# Mutating a minibinder against a host attachment protein

The target is a host attachment protein from Alphaproteobacteria.

Target sequence: MKPIRTLVVVAGEESARFFLNEGVGKGLRALCDLSARQFSDAKVDYSDRPGRQTGGPGGTARHGFDPHDSVDEQERARFARRVTEALDQEWAEARPDRLVVAAPAKMLGLLRGLIRGAPAAALHADLAKDLVNVPVHDLPGHFADVLPL

Starting binder sequence: SEELEEYKEEMIEVFRENYEDGLEEYVEYLRLNGVSEETIEEVARRMQAVYEELLREFEDDEDPEDEEEVLEFLQALNRKLVDEMLAIVREYLQ

Modelled complex:
């Protein structure tokens, strides 16, 4: 009887952590980490760039003035796609039996819409929780409601 | 369509496999925590009843519009199955 192997994805708004559980009580083995910042080029310090006057003419927007919601939603959607791409890669490489996902509610909703195919069909459980900053030794307790790690 | 019906039958098989994997794991968890085999048999019977009710819901679902709806329904039923199985597990663990 081989243990059930579970890919565990912990995603937040700006980072995600991937783990493999290899059976009851075996805890979590780290696979990879993602950060939204790593999808920008590595920051190159061009140093000595005094403040630029970026005043120029104002924008020509003719719509209502609340762009922040749209920008946050776009960034969340972009990161959700990158998390899903990494998930598909880890799924193919680790070949687990099941998937578990923890993420804040809005990120989780996006991930549910993006995860397709065999990983989606093998989704054992999800948690609407932001656990990205929880130390790995404390993570099993947070999953006790869905999986005995 | 017949193709969509076949997809639904495949997803029902996936639902069964998900249940069987979960049952095996929760039974092992209970055993490792010192729960007697007699009690584990009772737990398994209760979990089987939950699974069978949800399977009936899956089988009785009106014709879905496409494969995405079938998959979403599978995921919803699997979430409910896991929630109910864990509720049963908690009755026997402190």
């Amino acid at each position: 009887m081989k243990p059930i192997r579970t890919l565990v994805v912990v995603a937040g708004e700006e980072s995600a952590r991937f783990f493999l559980n290899e059976g009851v009580g075996k805890g979590l083995r780290a696979l990879c980490d993602l950060s939204a910042r790593q999808f920008s080029d590595a920051k190159v310090d061009y140093s000595d760039r005094p403040g630029r006057q970026t005043g120029g003419p104002g924008g020509t927007a003719r719509h209502g003035f609340d762009p922040h919601d749209s920008v946050d939603e776009q960034e969340r959607a972009r990161f959700a796609r990158r998390v899903t791409e990494a998930l598909d890669q880890e799924w193919a490489e680790a070949r687990p039996d099941r998937l578990v996902v923890a993420a804040p509610a809005k990120m989780l909703g996006l991930l549910r819409g993006l995860i397709r195919g065999a990983p989606a069909a093998a989704l054992h459980a999800d948690l609407a929780k932001d656990l990205v900053n929880v130390p790995v030794h404390d993570l099993p307790g947070h999953f006790a409601d869905v999986l005995p790690l | 369509s017949e193709e969509l019906e076949e997809y639904k039958e495949e997803m029902i098989e996936v639902f069964r496999e998900n249940y069987e994997d979960g049952l095996e794991e929760y039974v092992e968890y209970l055993r490792l925590n010192g729960v007697s085999e007699e009690t584990i048999e009772e737990v398994a019977r209760r979990m089987q009843a939950v699974y069978e009710e949800l399977l009936r819901e899956f089988e009785d679902d009106e014709d879905p519009e496409d494969e995405e709806e079938v998959l979403e329904f599978l995921q919803a039923l699997n979430r409910k199955l896991v929630d109910e199985m864990l509720a049963i597990v908690r009755e026997y663990l402190q």

All structures and outcomes here are computed predictions of the binding interface, not measurements.

## Leu32 to Gln

The Leu32 to Gln variant is predicted to engage the target far less strongly than the starting design, our first baseline. Leu32, on the binder's first helix, rests against target Val24. With glutamine the complex has no reliable pose, so there are no new contacts to inspect, but a polar amide is probably a poor partner for that hydrophobic side chain. We keep leucine.

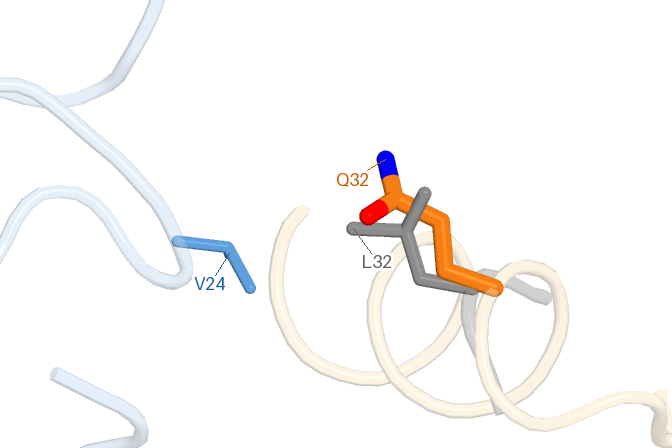
Binder Leu32 to Gln, laid onto the baseline pose beside target Val24, with the old side chain gray, the new one orange and target residues blue. In every panel, a dashed line is a polar contact in that particular model; the text follows the consensus of the predictions, so the two can differ.

## Val14 to Ile and Tyr26 to Lys

Together, Val14 to Ile and Tyr26 to Lys severely compromise the predicted affinity. Both sit on the first helix: Val14 touches target Ala121, while Tyr26 lies against target Pro148 and hydrogen-bonds to the backbone of target Val146. The variant has no dependable placement. Isoleucine adds bulk and lysine replaces a ring with a flexible, charged chain; either could be responsible, and neither is kept.

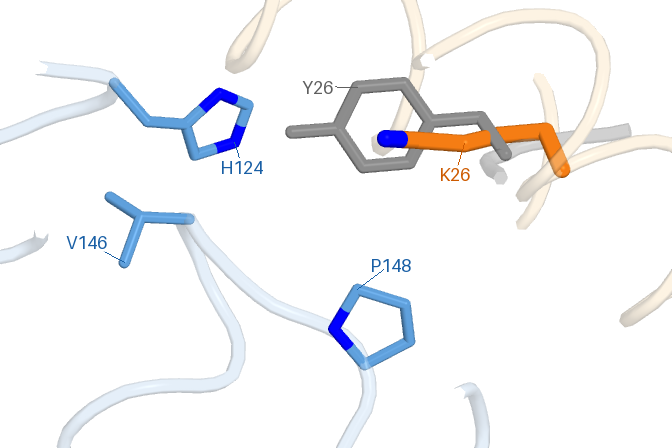
Binder Tyr26 to Lys, with target His124, Val146 and Pro148.

## Tyr29 to Leu

Carrying Tyr29 to Leu, the binder forms a much weaker modelled interaction than the baseline. Tyr29, a turn along from Tyr26, covers target Val24 and Pro148, whereas the leucine variant cannot be positioned with confidence. Hydrophobicity alone seems insufficient; reaching both residues may take a broad, flat ring. Tyrosine stays.

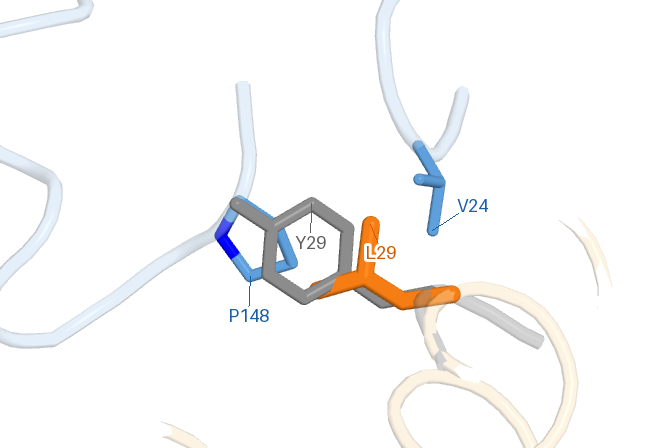
Binder Tyr29 to Leu, overlaid on the baseline pose near target Val24 and Pro148.

## Glu25 to Ile and Tyr26 to Leu

The variant with Glu25 to Ile and Tyr26 to Leu is expected to bind far less strongly than the baseline. Binder Glu25 contacts target Val24 and Pro148 and forms a salt bridge with target Arg98. Aliphatic side chains can supply neither that bridge nor the hydrogen bond from Tyr26, and no convincing pose emerges. We cannot apportion the loss, and both mutations are dropped.

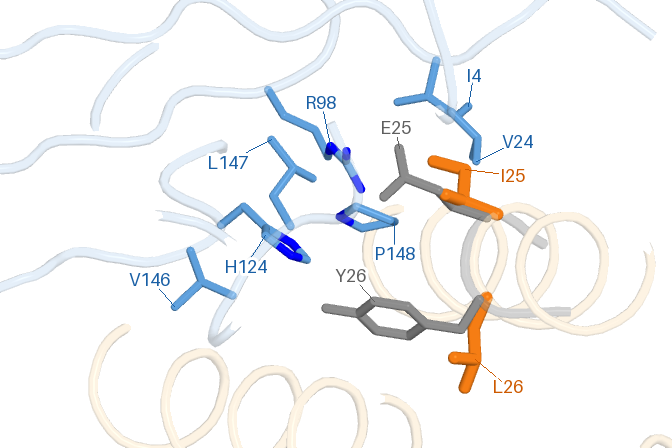
Binder Glu25 to Ile and Tyr26 to Leu on the baseline pose, among target Ile4, Val24, Arg98, His124, Val146, Leu147 and Pro148.

## Tyr26 to Phe

Introduced alone, Tyr26 to Phe sharply lowers the computed affinity. The ring that lies on target Pro148 survives and only the hydroxyl goes, yet the binder's placement becomes uncertain. This suggests that the hydrogen bond to the target's Val146 backbone is an anchor, which would also fit the lysine and leucine variants. The baseline is unchanged.

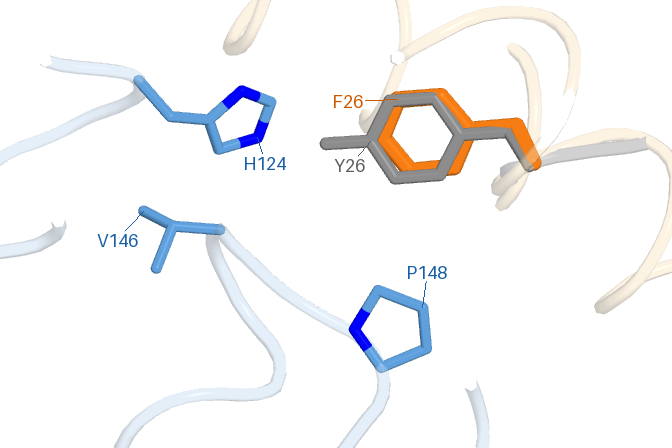
Binder Tyr26 to Phe, superposed on the baseline pose with target His124, Val146 and Pro148.

## Gln75 to Gly

With Gln75 to Gly, the predicted interaction is far weaker than the baseline's. Gln75, on the binder's third helix, hydrogen-bonds to the backbone of target Ala120, and the glycine variant has no trustworthy pose. Glycine removes the side chain and also tends to destabilize helices, so both effects may contribute. We retain glutamine.

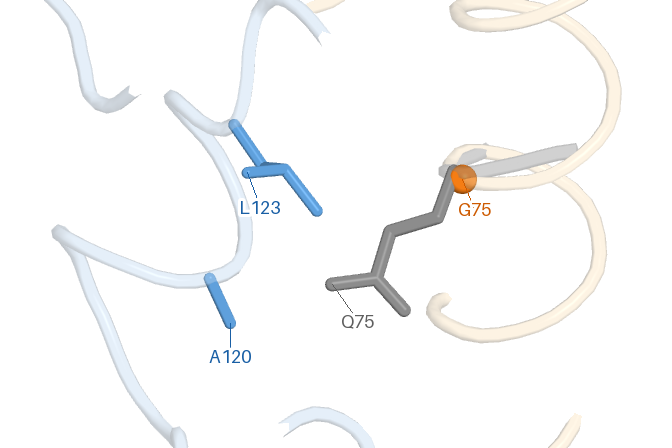
Binder Gln75 to Gly, placed on the baseline pose by target Ala120 and Leu123.

## Asp21 to Leu and Glu25 to Asp

The variant combining Asp21 to Leu and Glu25 to Asp is predicted to engage the target more strongly than the baseline. On the first helix, Leu21 contacts target Ile4, as aspartate did, but offers it a hydrophobic surface. The shorter Asp25 gives up target Pro148 while keeping target Val24 and the salt bridge to Arg98. Elsewhere, binder Glu24 comes to rest on Ile4, and binder Arg79 loses its hydrogen bond to the target's Asp126 backbone.

A better match to Ile4 with the charge pair preserved is a plausible explanation, although neither mutation is tested alone. This pair becomes the new baseline.

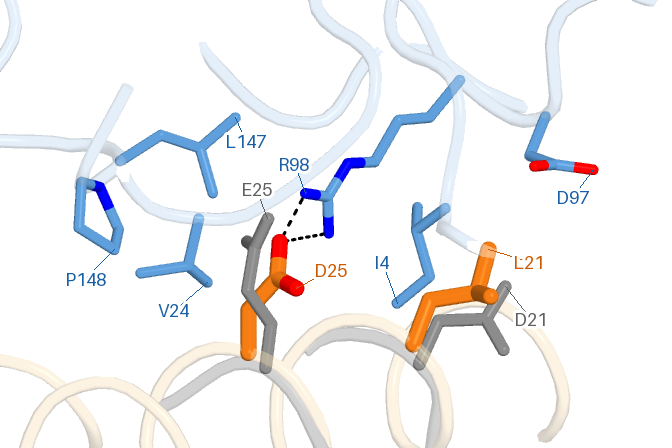
Binder Asp21 to Leu and Glu25 to Asp, with target Ile4, Val24, Asp97, Arg98, Leu147 and Pro148.

## Glu24 to Gln

Glu24 to Gln in the binder improves the modelled affinity. Both side chains lie against Met1 and Ile4 at the target's N-terminus, but glutamine adds a hydrogen bond to the backbone of target Lys2. An amide can donate to a backbone carbonyl where a carboxylate cannot, which may explain the gain. Binder Leu21 also picks up contact with target Asp97. We carry Gln24 forward.

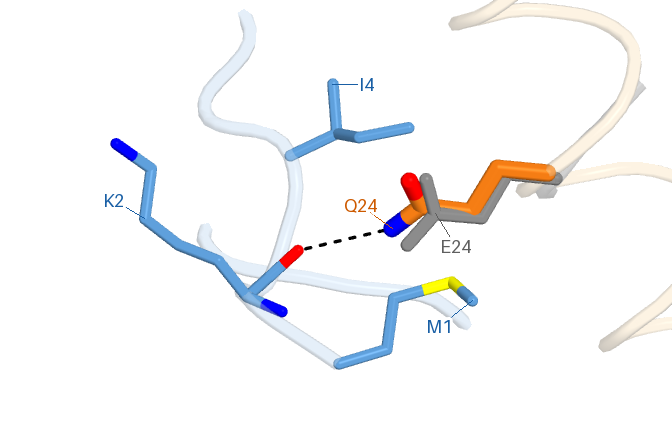
Binder Glu24 to Gln beside target Met1, Lys2 and Ile4.

## Tyr26 to Val and Gln75 to Arg

Carrying Tyr26 to Val and Gln75 to Arg, the binder makes a weaker predicted interaction than the baseline. Tyr26 by now packs against and hydrogen-bonds to target His124, besides its contacts with Val146 and Pro148; valine makes no persistent contact. Arg75 exchanges the hydrogen bond to target Ala120 for bonds to the backbone of target Arg112 and Ile115, and touches target Leu123, but brings its positive charge close to Arg112.

Binder Val82 gains target Val146, while Leu21 loses target Asp97. Removing the tyrosine is a likely cost, though charge repulsion may add to it. Neither mutation is kept.

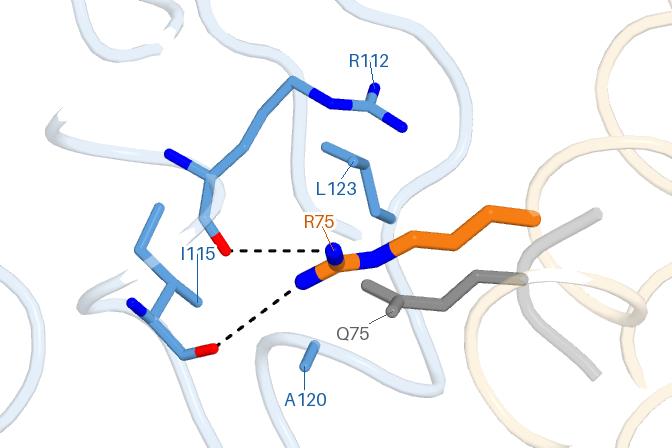
Binder Gln75 to Arg, with target Arg112, Ile115, Ala120 and Leu123.

## Leu21 to Val and Leu71 to Phe

The Leu21 to Val, Leu71 to Phe variant is computed to bind much less strongly than the baseline. Leu21 spans target Ile4 and Asp97, and Leu71, on the third helix, sits on target Ala120 and Ala121. The variant yields no reliable arrangement. Valine may be too short, or phenylalanine too bulky against those alanines; both leucines stay.

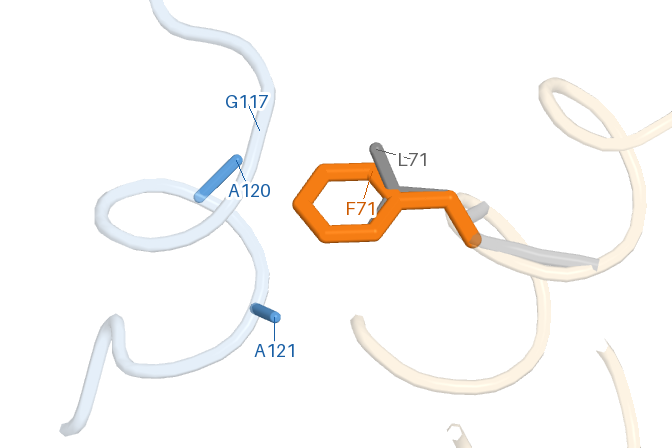
Binder Leu71 to Phe, laid onto the baseline pose near target Gly117, Ala120 and Ala121.

## Gly22 to Asp and Arg79 to Glu

Introducing Gly22 to Asp and Arg79 to Glu reduces the expected affinity. Gly22, on the first helix, only grazes target Arg98, whereas aspartate forms a salt bridge with it and hydrogen-bonds to target His124. On the third helix, Glu79 removes a like-charge approach to target Arg112 but finds no steady partner.

These changes look favorable, so the contacts do not readily explain the result. Binder Tyr26 loses its packing on His124, but that need not be the cause. The baseline stands.

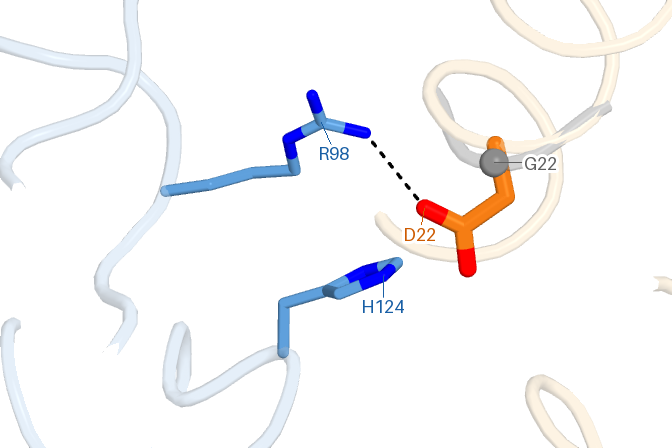
Binder Gly22 to Asp, with target Arg98 and His124.

## Glu28 to Ile and Leu71 to Ile

With Glu28 to Ile and Leu71 to Ile, the modelled interaction is far weaker than the baseline's. Ile28, on the first helix, contacts target Val24 as glutamate did, while Ile71 keeps target Ala121 but loses Ala120. Binder Leu32 also comes off Val24, and Tyr26 loses both its packing and its hydrogen bond with target His124. The β-branched side chains may shift how the helices sit, though we cannot single out either. Both are discarded.

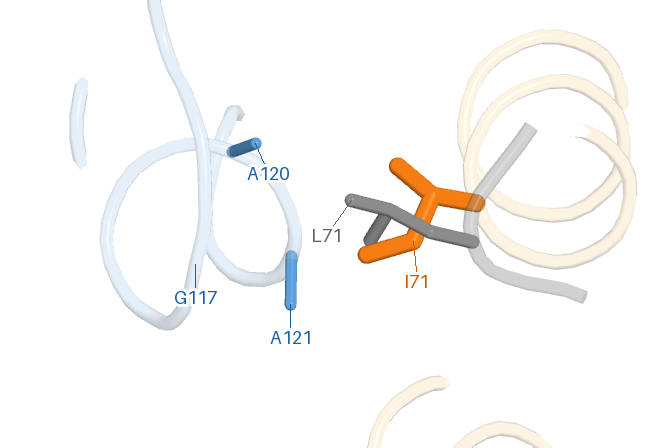
Binder Leu71 to Ile beside target Gly117, Ala120 and Ala121.

## Leu86 to Met

The Leu86 to Met variant is predicted to hold the target more strongly than the baseline. In that baseline, Leu86 on the third helix touches only target Val146; methionine reaches target Asp145 as well. Its longer, flexible side chain probably follows this surface better. The gain comes even though binder Tyr26 loses its packing on target His124, suggesting that this particular contact is dispensable. Met86 joins the baseline.

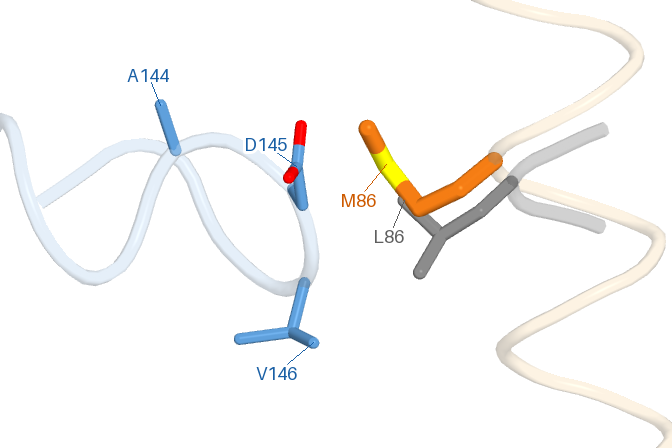
Binder Leu86 to Met, with target Ala144, Asp145 and Val146.

## Val14 to Ala and Glu17 to Arg

Together, Val14 to Ala and Glu17 to Arg raise the computed affinity. On the first helix, Glu17 has no stable partner, but arginine forms a salt bridge with target Asp97. Ala14 only brushes target Ala121, where valine packed, and binder Met11 now contacts it. On the third helix, Leu71 trades Ala121 for target Arg116, Glu68 forms a salt bridge with Arg116, and Arg79 loses one with target Asp126.

Charge complementarity at Asp97 is an attractive explanation, but the smaller alanine may also let the binder settle differently. Both mutations go forward.

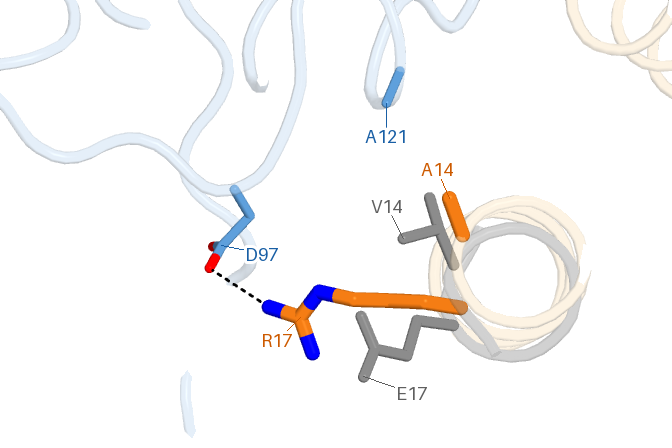
Binder Val14 to Ala and Glu17 to Arg, with target Asp97 and Ala121.

## Leu21 to Glu

Carrying Leu21 to Glu, the binder forms a weaker predicted interaction than the baseline. Glutamate still touches target Ile4, but replaces leucine's packing on target Asp97 with a close approach of negative charges. Binder Asn18 switches its hydrogen bond from the target's Ala121 backbone to His124, and Leu32 loses target Val24. Renewed contact of binder Ala14 with Ala121 and of Arg79 with target Asp126 does not compensate. Repulsion is the likely problem, consistent with the earlier gain when Asp21 was replaced. We keep leucine.

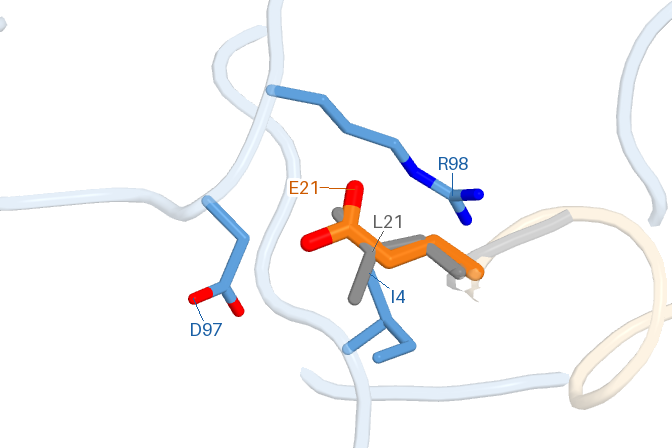
Binder Leu21 to Glu, with target Ile4, Asp97 and Arg98.

## The final design

The best design carries Val14 to Ala, Glu17 to Arg, Asp21 to Leu, Glu24 to Gln, Glu25 to Asp and Leu86 to Met. Its interface is confidently modelled, and its predicted binding is far stronger than that of the starting design.

Final binder sequence: SEELEEYKEEMIEAFRRNYELGLQDYVEYLRLNGVSEETIEEVARRMQAVYEELLREFEDDEDPEDEEEVLEFLQALNRKLVDEMMAIVREYLQ

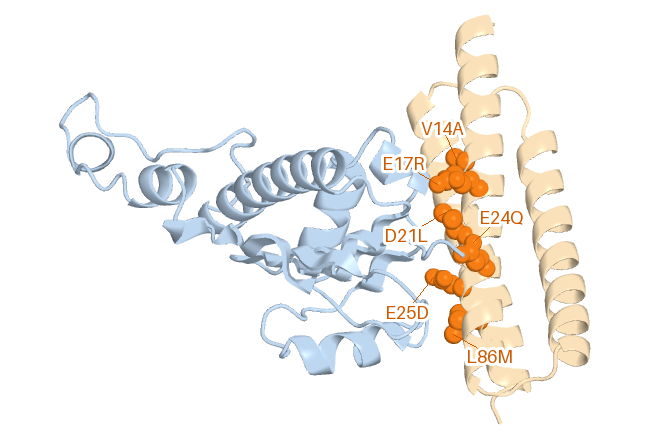
The whole final complex, with the target pale blue, the binder pale orange and side chains that differ from the start as orange spheres.

## What this target wants from a binder

On the binder's first helix, the predictions favor tyrosine at 26, with its hydroxyl available to the target's Val146 backbone, and Tyr29 and Leu32 covering target Pro148 and Val24. Leucine at 21 suits target Ile4, and a neutral amide at 24 suits the target's Lys2 backbone. The favored charges are arginine at 17 for target Asp97 and an acid at 25 for target Arg98, though each was changed only alongside another mutation.

On the third helix, the models favor keeping Leu71 and Gln75 against target Ala120 and placing methionine at 86 against target Asp145 and Val146. Binder Glu68 and Arg90 form salt bridges with target Arg116 and Asp145, but their importance is untested.

The predictions argue against an acid at 21, glutamine at 32, glycine at 75 and the replacement of either interface tyrosine. Phenylalanine and isoleucine at 71 are also suspect, on the evidence of paired mutations. An added salt bridge does not guarantee a predicted gain, so judge each mutation by the whole interface.